Target, the FAD assembly factor SdhE from Alphaproteobacteria (possibly one domain of it): MTVIPDSPDVVLRPKQKAVLFRAMRRTMSEVERIMQRFIAQELVHMDDVACDRFSELLNQSDADLWDWLTGIKTPPVSVNREDLHRLERYRRE

Starting nanobody, numbered sequentially along the chain: QVQLVESGGGLVQAGGSLRLSCAASGFTVSNNDMYWYRQAPGKEREWVAAILSELDATEYADSVKGRFTISRDNAKNTVYLQMNSLKPEDTAVYYCYVFVSRPYWGQGTQVTVSA

Predicted complex (target, then binder):
């Protein structure tokens, strides 16, 4: 079964490419899997404001992200809880 | 339709070199960030290198910095991974990857580095 569609007509905007780059170069495999699922489903729909927020979130270390996503630690108030919850959806999928 | 076809893998002695190719169709490599990943037997897939379309910037995982070089040939719509000073721990299936409208992976090419 081919899972590859016809020729794509969408080129990612620079801020989407910045999110992609940060998401794709993780060092913890559990975080990498979350990121790959997240960008597969969400990246093409993200506006520049969302991209800026996620780029900042994805600058956090893999260890911090993992602790927050698993509930081992409470994220600081500066972390957008809705954005974190969007990532958490992909932890169990 | 988007396709990625990796080639150039093989068996090589430690200290040797290989050049991998990723022939792309259905999109233009110069307009898209391109990535190499690898997966060793029994291990999780890991990122190796990236070449960014906007700045022609390259980035590498620490384990390969100074030994591997990613590049592209826009006329051939192909991305390369030049691998020098190969070590047995570089043994893996190597995949190229692009996100255009969604993720696309190639089928991979085997690299085996003997002691």
């Amino acid at each position: 079964m081919t899972v590859i569609p016809d020729s794509p007509d969408v080129v990612l905007r620079p801020k989407q490419k910045a999110v992609l780059f940060r998401a794709m170069r993780r060092t913890m495999s559990e975080v990498e899997r979350i990121m790959q699922r997240f960008i597969a489903q969400e990246l093409v729909h993200m506006d520049d404001v969302a991209c800026d927020r996620f780029s900042e979130l994805l600058n956090q270390s893999d260890a911090d992200l993992w602790d927050w996503l698993t509930g081992i630690k409470t994220p600081p108030v500066s972390v957008n809880r809705e954005d974190l919850h969007r990532l958490e959806r992909y932890r169990r999928e | 339709q988007v396709q990625l076809v990796e080639s150039g893998g093989g068996l090589v002695q430690a200290g040797g070199s290989l050049r991998l190719s990723c022939a792309a169709s259905g999109f233009t490599v110069s307009n898209n960030d391109m990535y190499w990943y690898r997966q060793a037997p029994g291990k999780e897939r890991e990122w190796v290198a990236a070449i960014l379309s906007e700045l022609d910037a390259t980035e590498y995982a620490d384990s390969v910095k100074g030994r591997f070089t990613i590049s592209r040939d826009n006329a051939k719509n192909t991305v390369y991974l030049q691998m020098n000073s190969l070590k047995p721990e570089d043994t893996a299936v190597y995949y190229c990857y692009v996100f255009v409208s969604r993720p696309y992976w190639g089928q991979g090419t085997q690299v085996t580095v003997s002691a």

All structures here were modeled, so every effect on binding is a prediction rather than a measurement.

## Design 1

F99G/V100G/S101P was worth a look because it greatly impaired predicted binding relative to the starting design, the first incumbent. In the binder's CDR3, Phe99 had rested against the target's hydrophobic Leu12, Leu20, Ile39 and Leu43, while Val100 and Ser101 only grazed the surface. The variant could not be placed reliably. Removing the ring probably left that patch uncovered, though two glycines and a proline could also have reshaped the loop.

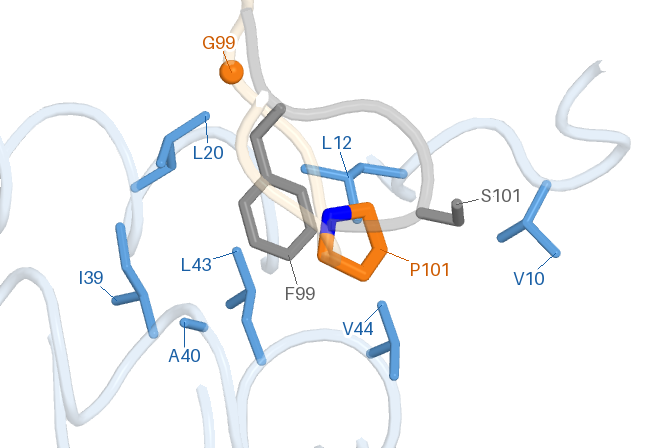
F99G and S101P overlaid on the earlier pose near target Leu12, Leu20, Ile39 and Leu43, with old side chains gray, new ones orange and target residues blue. In every panel, a dashed line is a polar contact in that particular model; a bond that most other predictions lack is treated as absent in the text.

## Design 2

The binder bearing N31M/D33Y/F99I was predicted to stick far worse than the incumbent. In CDR1, Asn31 had made a backbone hydrogen bond to target Lys17, which Asp33 brushed. No dependable complex emerged. Isoleucine kept position 99 hydrophobic but may have covered too little of the patch; either CDR1 substitution could share the blame.

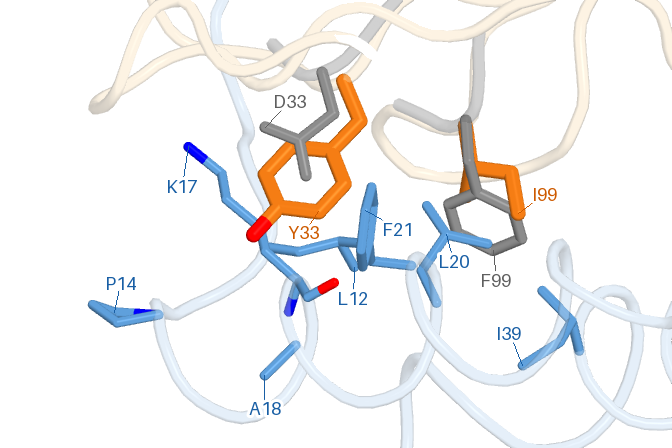
F99I and D33Y near target Leu12, Lys17, Leu20, Phe21 and Ile39.

## Design 3

Following N32H/S101N, the modeled complex was more stable, and this design became the incumbent. Binder Asn32 had lacked a steady partner, whereas His32 hydrogen-bonded to target Asp9 and lay against Asp9 and Val11. Position 101 traded a glancing touch on target Val44 for packing on Val10. The binder's Thr28 also gained a backbone hydrogen bond to target Asp9, and its Val100 met target Val10. Histidine offers a carboxylate both a donor and a flat ring, and the pair apparently recruited this target loop into the interface.

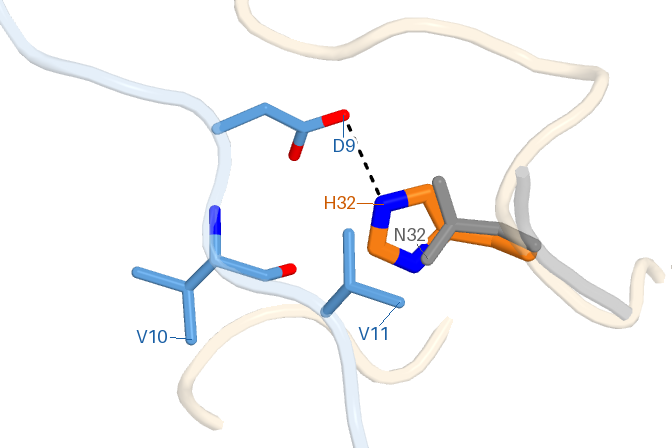
N32H beside target Asp9, Val10 and Val11.

## Design 4

In predicted binding, H32N/Y35E/P103N made the binder far inferior to the incumbent. It removed the histidine that held target Asp9 and Val11, the CDR1 tyrosine covering target Leu20 and Met24, and the CDR3 proline against target Ala40. The new pose was unresolved. A charged glutamate on that nonpolar surface would plausibly be costly, but three contacts changed at once.

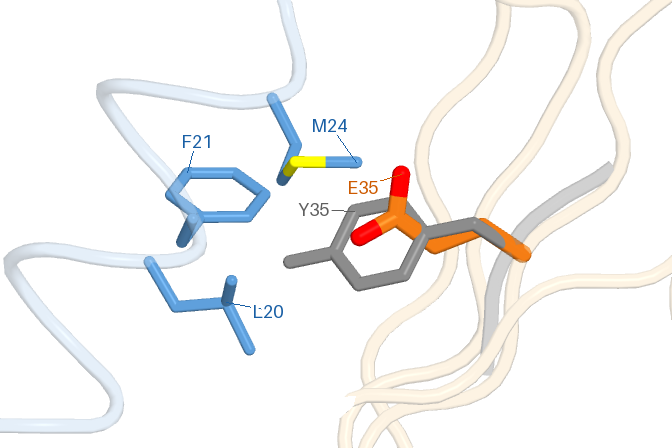
Y35E overlaid on the earlier pose, facing target Leu20, Phe21 and Met24.

## Design 5

T28S/V100I merited attention because it impaired predicted binding. Binder Ser28 lost the backbone hydrogen bond that threonine had made to target Asp9. The longer Ile100 met target Pro8 instead of Val10, and binder Asn101 also let go of Val10. These small changes in shape seemed to disturb the fit against the target loop.

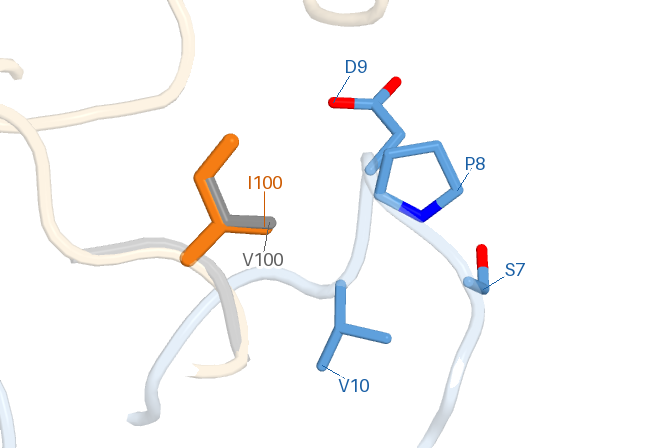
V100I beside target Ser7, Pro8, Asp9 and Val10.

## Design 6

With F27I/P103M, the binder was expected to hold the target far less well than the incumbent. Phe27 in CDR1 had only skimmed target Asp9, and Pro103 had sat against target Ala40. The model settled on no trustworthy arrangement. Those modest contacts did not explain so large a loss; the two residues may have helped shape their own loops.

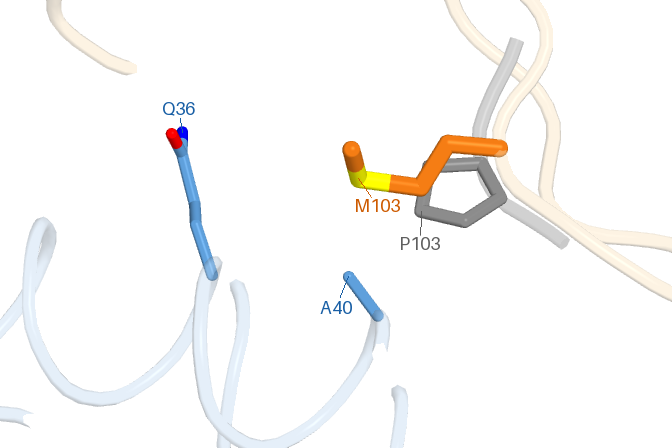
P103M near target Gln36 and Ala40.

## Design 7

After G26V/E59Q, the modeled complex was about equally stable, and the incumbent stayed. Binder Val26 made faint new contact with target Pro5, Ser7 and Asp9, while binder Phe27 settled against Asp9. In CDR2, Gln59 leaned on target Phe21 just as glutamate had, suggesting that this contact did not need a charge.

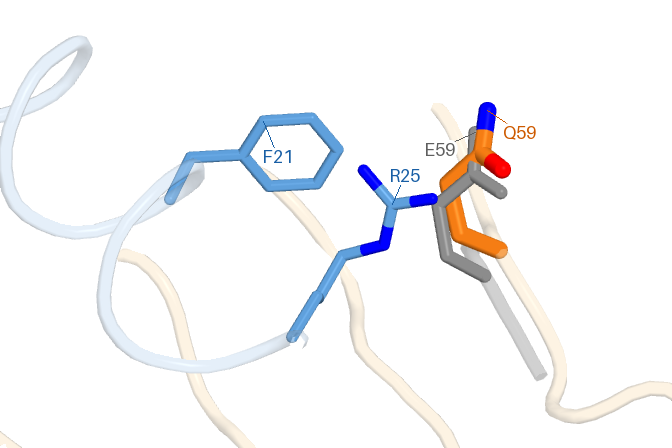
E59Q beside target Phe21 and Arg25.

## Design 8

H32S/L52F/V100G left the binder far behind the incumbent in predicted binding. Previously, binder His32 had engaged target Asp9 and Val11, Val100 had met target Val10, and Leu52 in CDR2 had touched target Phe21. No convincing pose was found. Serine and glycine were probably too small to hold the target loop, and the added ring may have crowded Phe21.

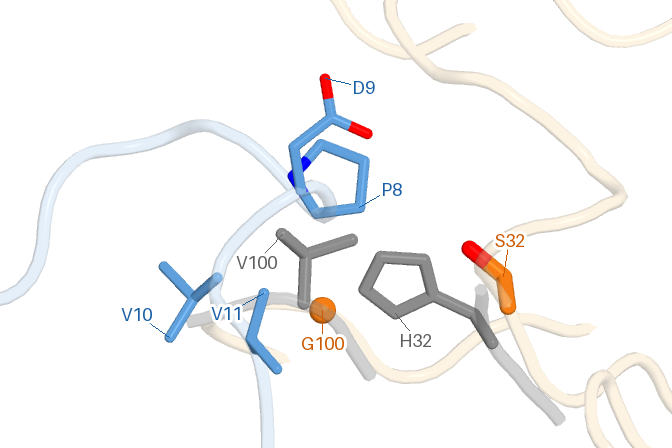
H32S and V100G along target Pro8, Asp9, Val10 and Val11.

## Design 9

A57G/V100T was of interest because it improved predicted binding, and it became the incumbent. Binder position 57 in CDR2 had no consistent target contact before or after. Thr100 only brushed target Val10 and Leu12, where valine had packed against Val10. Threonine keeps valine's branched shape while adding a hydroxyl, which may suit a partly exposed site, but the contacts did not account for the gain.

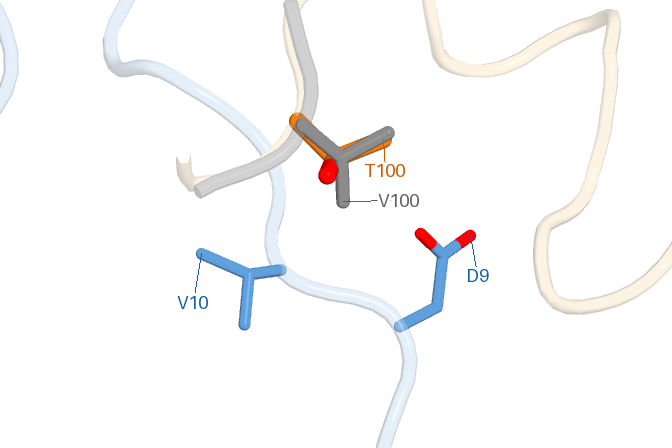
V100T beside target Asp9 and Val10.

## Design 10

The binder carrying D33Y/Y35L was predicted to stick far worse than the incumbent. Tyr33 gained packing on target Lys17 and Phe21, but Leu35 scarcely reached target Met24 and no longer met Leu20. Binder Asn31, His32 and Tyr37 also lost contacts with target Lys17, Val11 and Met24, respectively. The new ring apparently did not make up for the missing one, and may itself have displaced its neighbors.

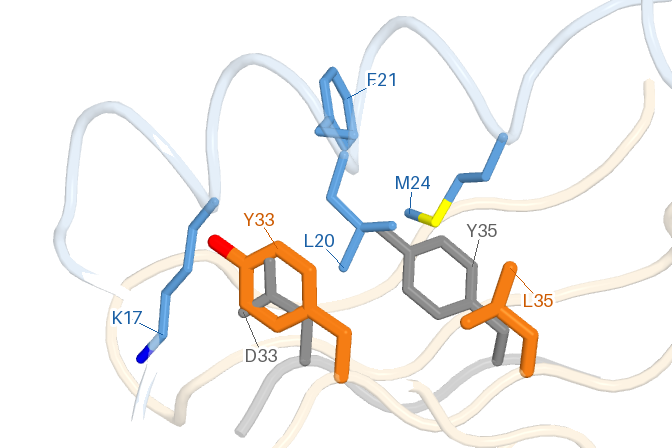
Y35L and D33Y against target Lys17, Leu20, Phe21 and Met24.

## Design 11

Following Y35M/F99P, the modeled complex was far less stable. Both binder rings that had met target Leu20 were gone, Tyr35 on the Met24 side and Phe99 on the Ile39 and Leu43 side. The binder's position became uncertain. Both replacements were nonpolar, so hydrophobicity without the right shape seemed insufficient, though proline may also have distorted CDR3.

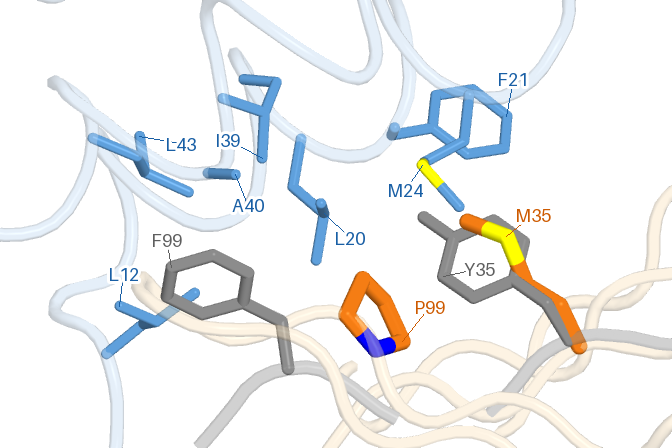
F99P and Y35M overlaid on the earlier pose near target Leu12, Leu20, Met24, Ile39 and Leu43.

## Design 12

For predicted binding, N31T/N101L made the binder inferior to the incumbent. Binder Asn31 had by then been hydrogen-bonding to target Asp9 and touching Val11; Thr31 kept only the backbone bond to target Lys17. Binder His32 switched its hydrogen bond from target Asp9 to the backbone of Val10, while Leu101 met Val10 as asparagine had. The weakened hold on Asp9 was a plausible cause.

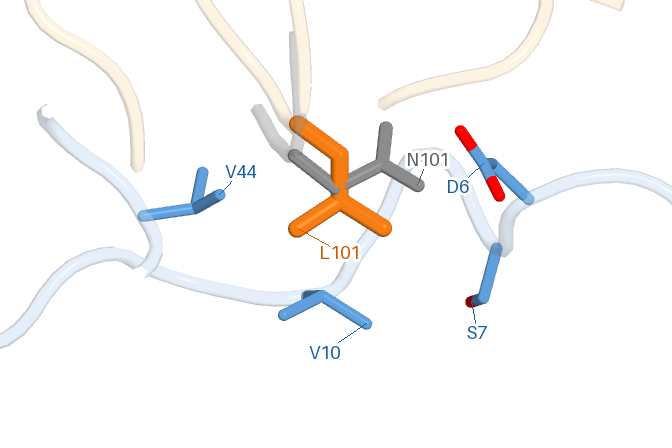
N101L near target Asp6, Ser7, Val10 and Val44.

## Design 13

G26Q/M34I/Y97F deserved a look because it improved predicted binding, making it the incumbent. Binder Gln26 just reached target Asp9, Ile34 had no steady contact, and Phe97 in CDR3 kept tyrosine's packing on target Met24. Elsewhere, binder Asp33, Tyr35 and Trp105 gained packing on target Lys17, Phe21 and Met24, respectively. Dropping a hydroxyl beside methionine, or repacking behind CDR1, may have seated the binder more closely; the three substitutions were not tested apart.

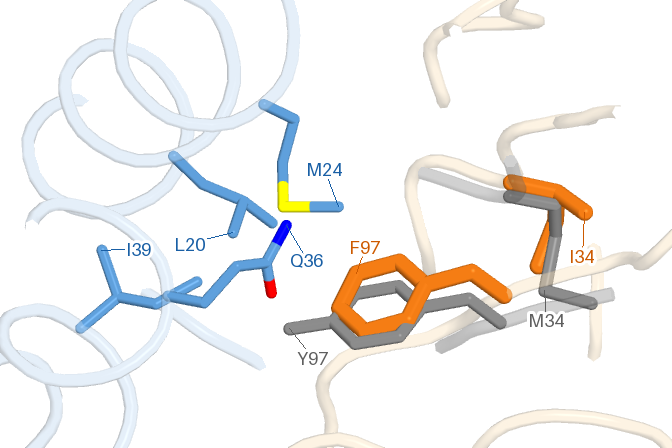
Y97F and M34I with target Leu20, Met24, Gln36 and Ile39.

## Design 14

The binder bearing F99L/N101T was expected to stick far worse than the incumbent. Leu99 retained target Leu12, Leu20 and Leu43 but exchanged Ile39 for Val44, and binder Phe97 picked up Ile39. Thr101 stayed on target Val10 and added a hydrogen bond to Asp6. The contacts gave little sign of the loss, although leucine may have filled the patch less snugly than a flat ring.

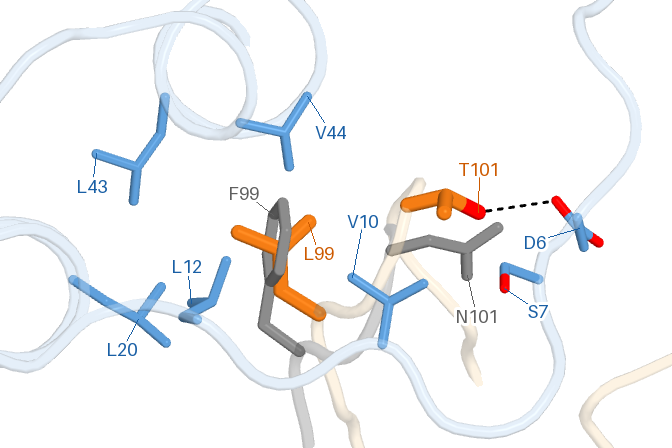
F99L and N101T among target Asp6, Val10, Leu12, Leu20, Leu43 and Val44.

## Design 15

After T28A/F99W, the modeled complex was far less stable. Binder Ala28 preserved the backbone hydrogen bond to target Asp9. Trp99 kept phenylalanine's partners and added target Ala40, which binder Pro103 lost, while binder Val2, Thr100 and Asn101 all engaged target Pro8. The larger ring may have pushed CDR3 out of its preferred position, a cost that extra contacts would not necessarily repay.

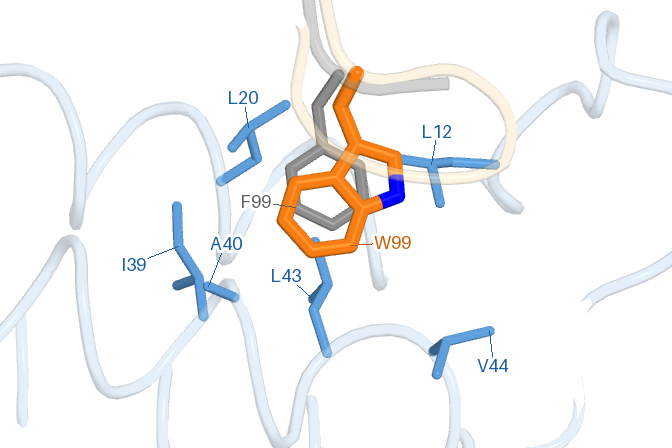
F99W among target Leu12, Leu20, Ile39, Ala40, Leu43 and Val44.

## Design 16

In predicted binding, Y35V/S53I put the binder far below the incumbent. Tyr35 had covered target Leu20, Phe21 and Met24 and hydrogen-bonded to the Phe21 backbone; valine reached only Met24. In CDR2, Ile53 could not supply serine's hydrogen bond to target Lys17. Binder Asn31, Asp33 and Tyr37 lost packing too. New contacts with target Pro8 apparently did not offset the loosened hold on the helix.

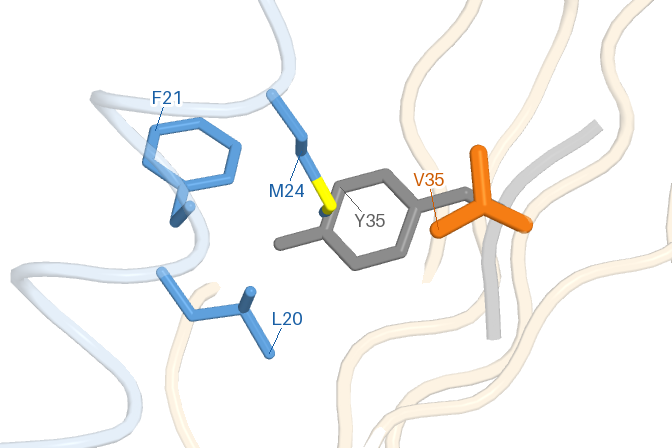
Y35V facing target Leu20, Phe21 and Met24.

## Design 17

F27Y/N101D was worth noting because it left predicted binding about unchanged, and the incumbent was kept. Binder Tyr27 touched target Asp9 more lightly than phenylalanine had, Asp101 remained against target Val10, and binder Tyr35 lost its packing on target Phe21. Both substitutions largely preserved side-chain shape, which probably explained the tolerance.

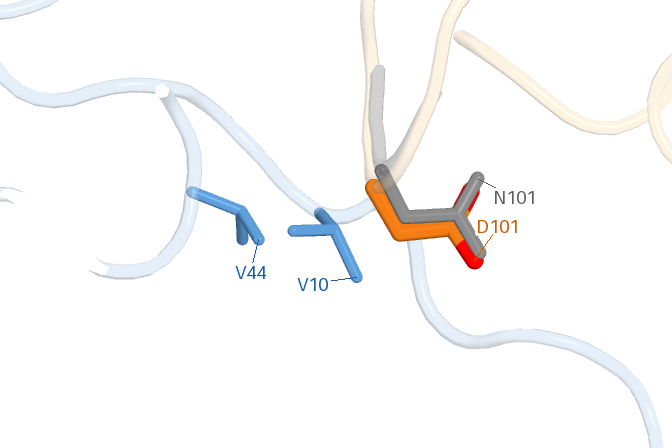
N101D near target Val10 and Val44.

## Design 18

The binder with F27N/N101M was predicted to stick far worse than the incumbent. Met101 spread across target Ile4, Val10 and Val44, and binder Tyr37 gained a hydrogen bond to target Gln36. However, Asn27 left target Asp9, binder Thr28 and His32 lost their hydrogen bonds to it, and binder Asp33 came off target Lys17. As in design 6, losing the ring at 27 may have unsettled CDR1, though methionine could also have shifted the target loop.

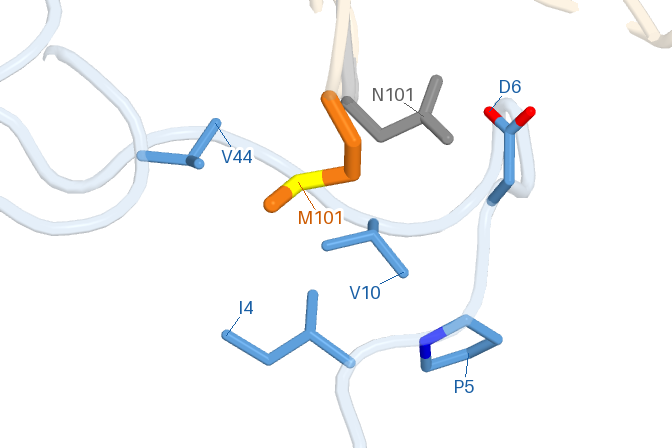
N101M among target Ile4, Pro5, Asp6, Val10 and Val44.

## What the predictions favored

Design 13 was the best overall, carrying G26Q/N32H/M34I/A57G/Y97F/V100T/S101N. Its predicted binding was far better than the starting design's, with moderate confidence in the modeled interface.

Final sequence: QVQLVESGGGLVQAGGSLRLSCAASQFTVSNHDIYWYRQAPGKEREWVAAILSELDGTEYADSVKGRFTISRDNAKNTVYLQMNSLKPEDTAVYYCFVFTNRPYWGQGTQVTVSA

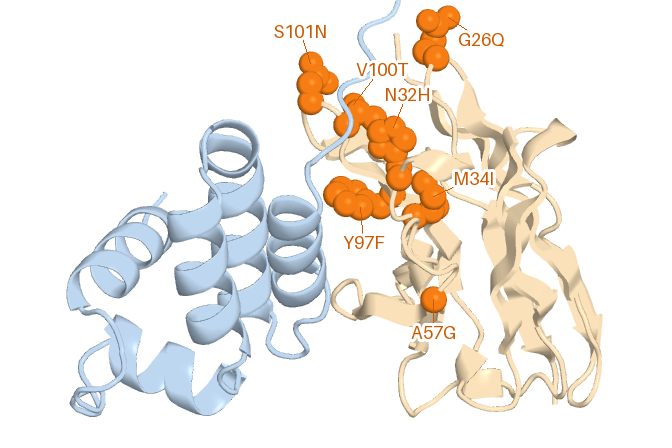
The final complex, with the target pale blue, the binder pale orange and side chains that differ from the start as orange spheres.

The predictions favored a hydrophobic center built on two binder rings: Phe99 against target Leu12, Leu20, Ile39 and Leu43, and Tyr35 across target Leu20, Phe21 and Met24. Every design replacing either fared far worse, although each carried other substitutions. Binder Tyr37, Phe97 and Trp105 surrounded target Met24, and Pro103 met target Ala40.

At the edges, the models favored polar partners: binder His32 and the Thr28 backbone for target Asp9, and binder Ser53 and the Asn31 backbone for target Lys17. Framework Glu44 formed a salt bridge with target Arg33 but was never varied. Compact polar residues at binder positions 100 and 101 suited the area around target Val10, and position 27 seemed to need an aromatic ring.

The changes to avoid, by these predictions, were resizing the central rings, replacing Pro103, and gaining peripheral contacts at the expense of the hydrogen bonds to target Asp9 and Lys17.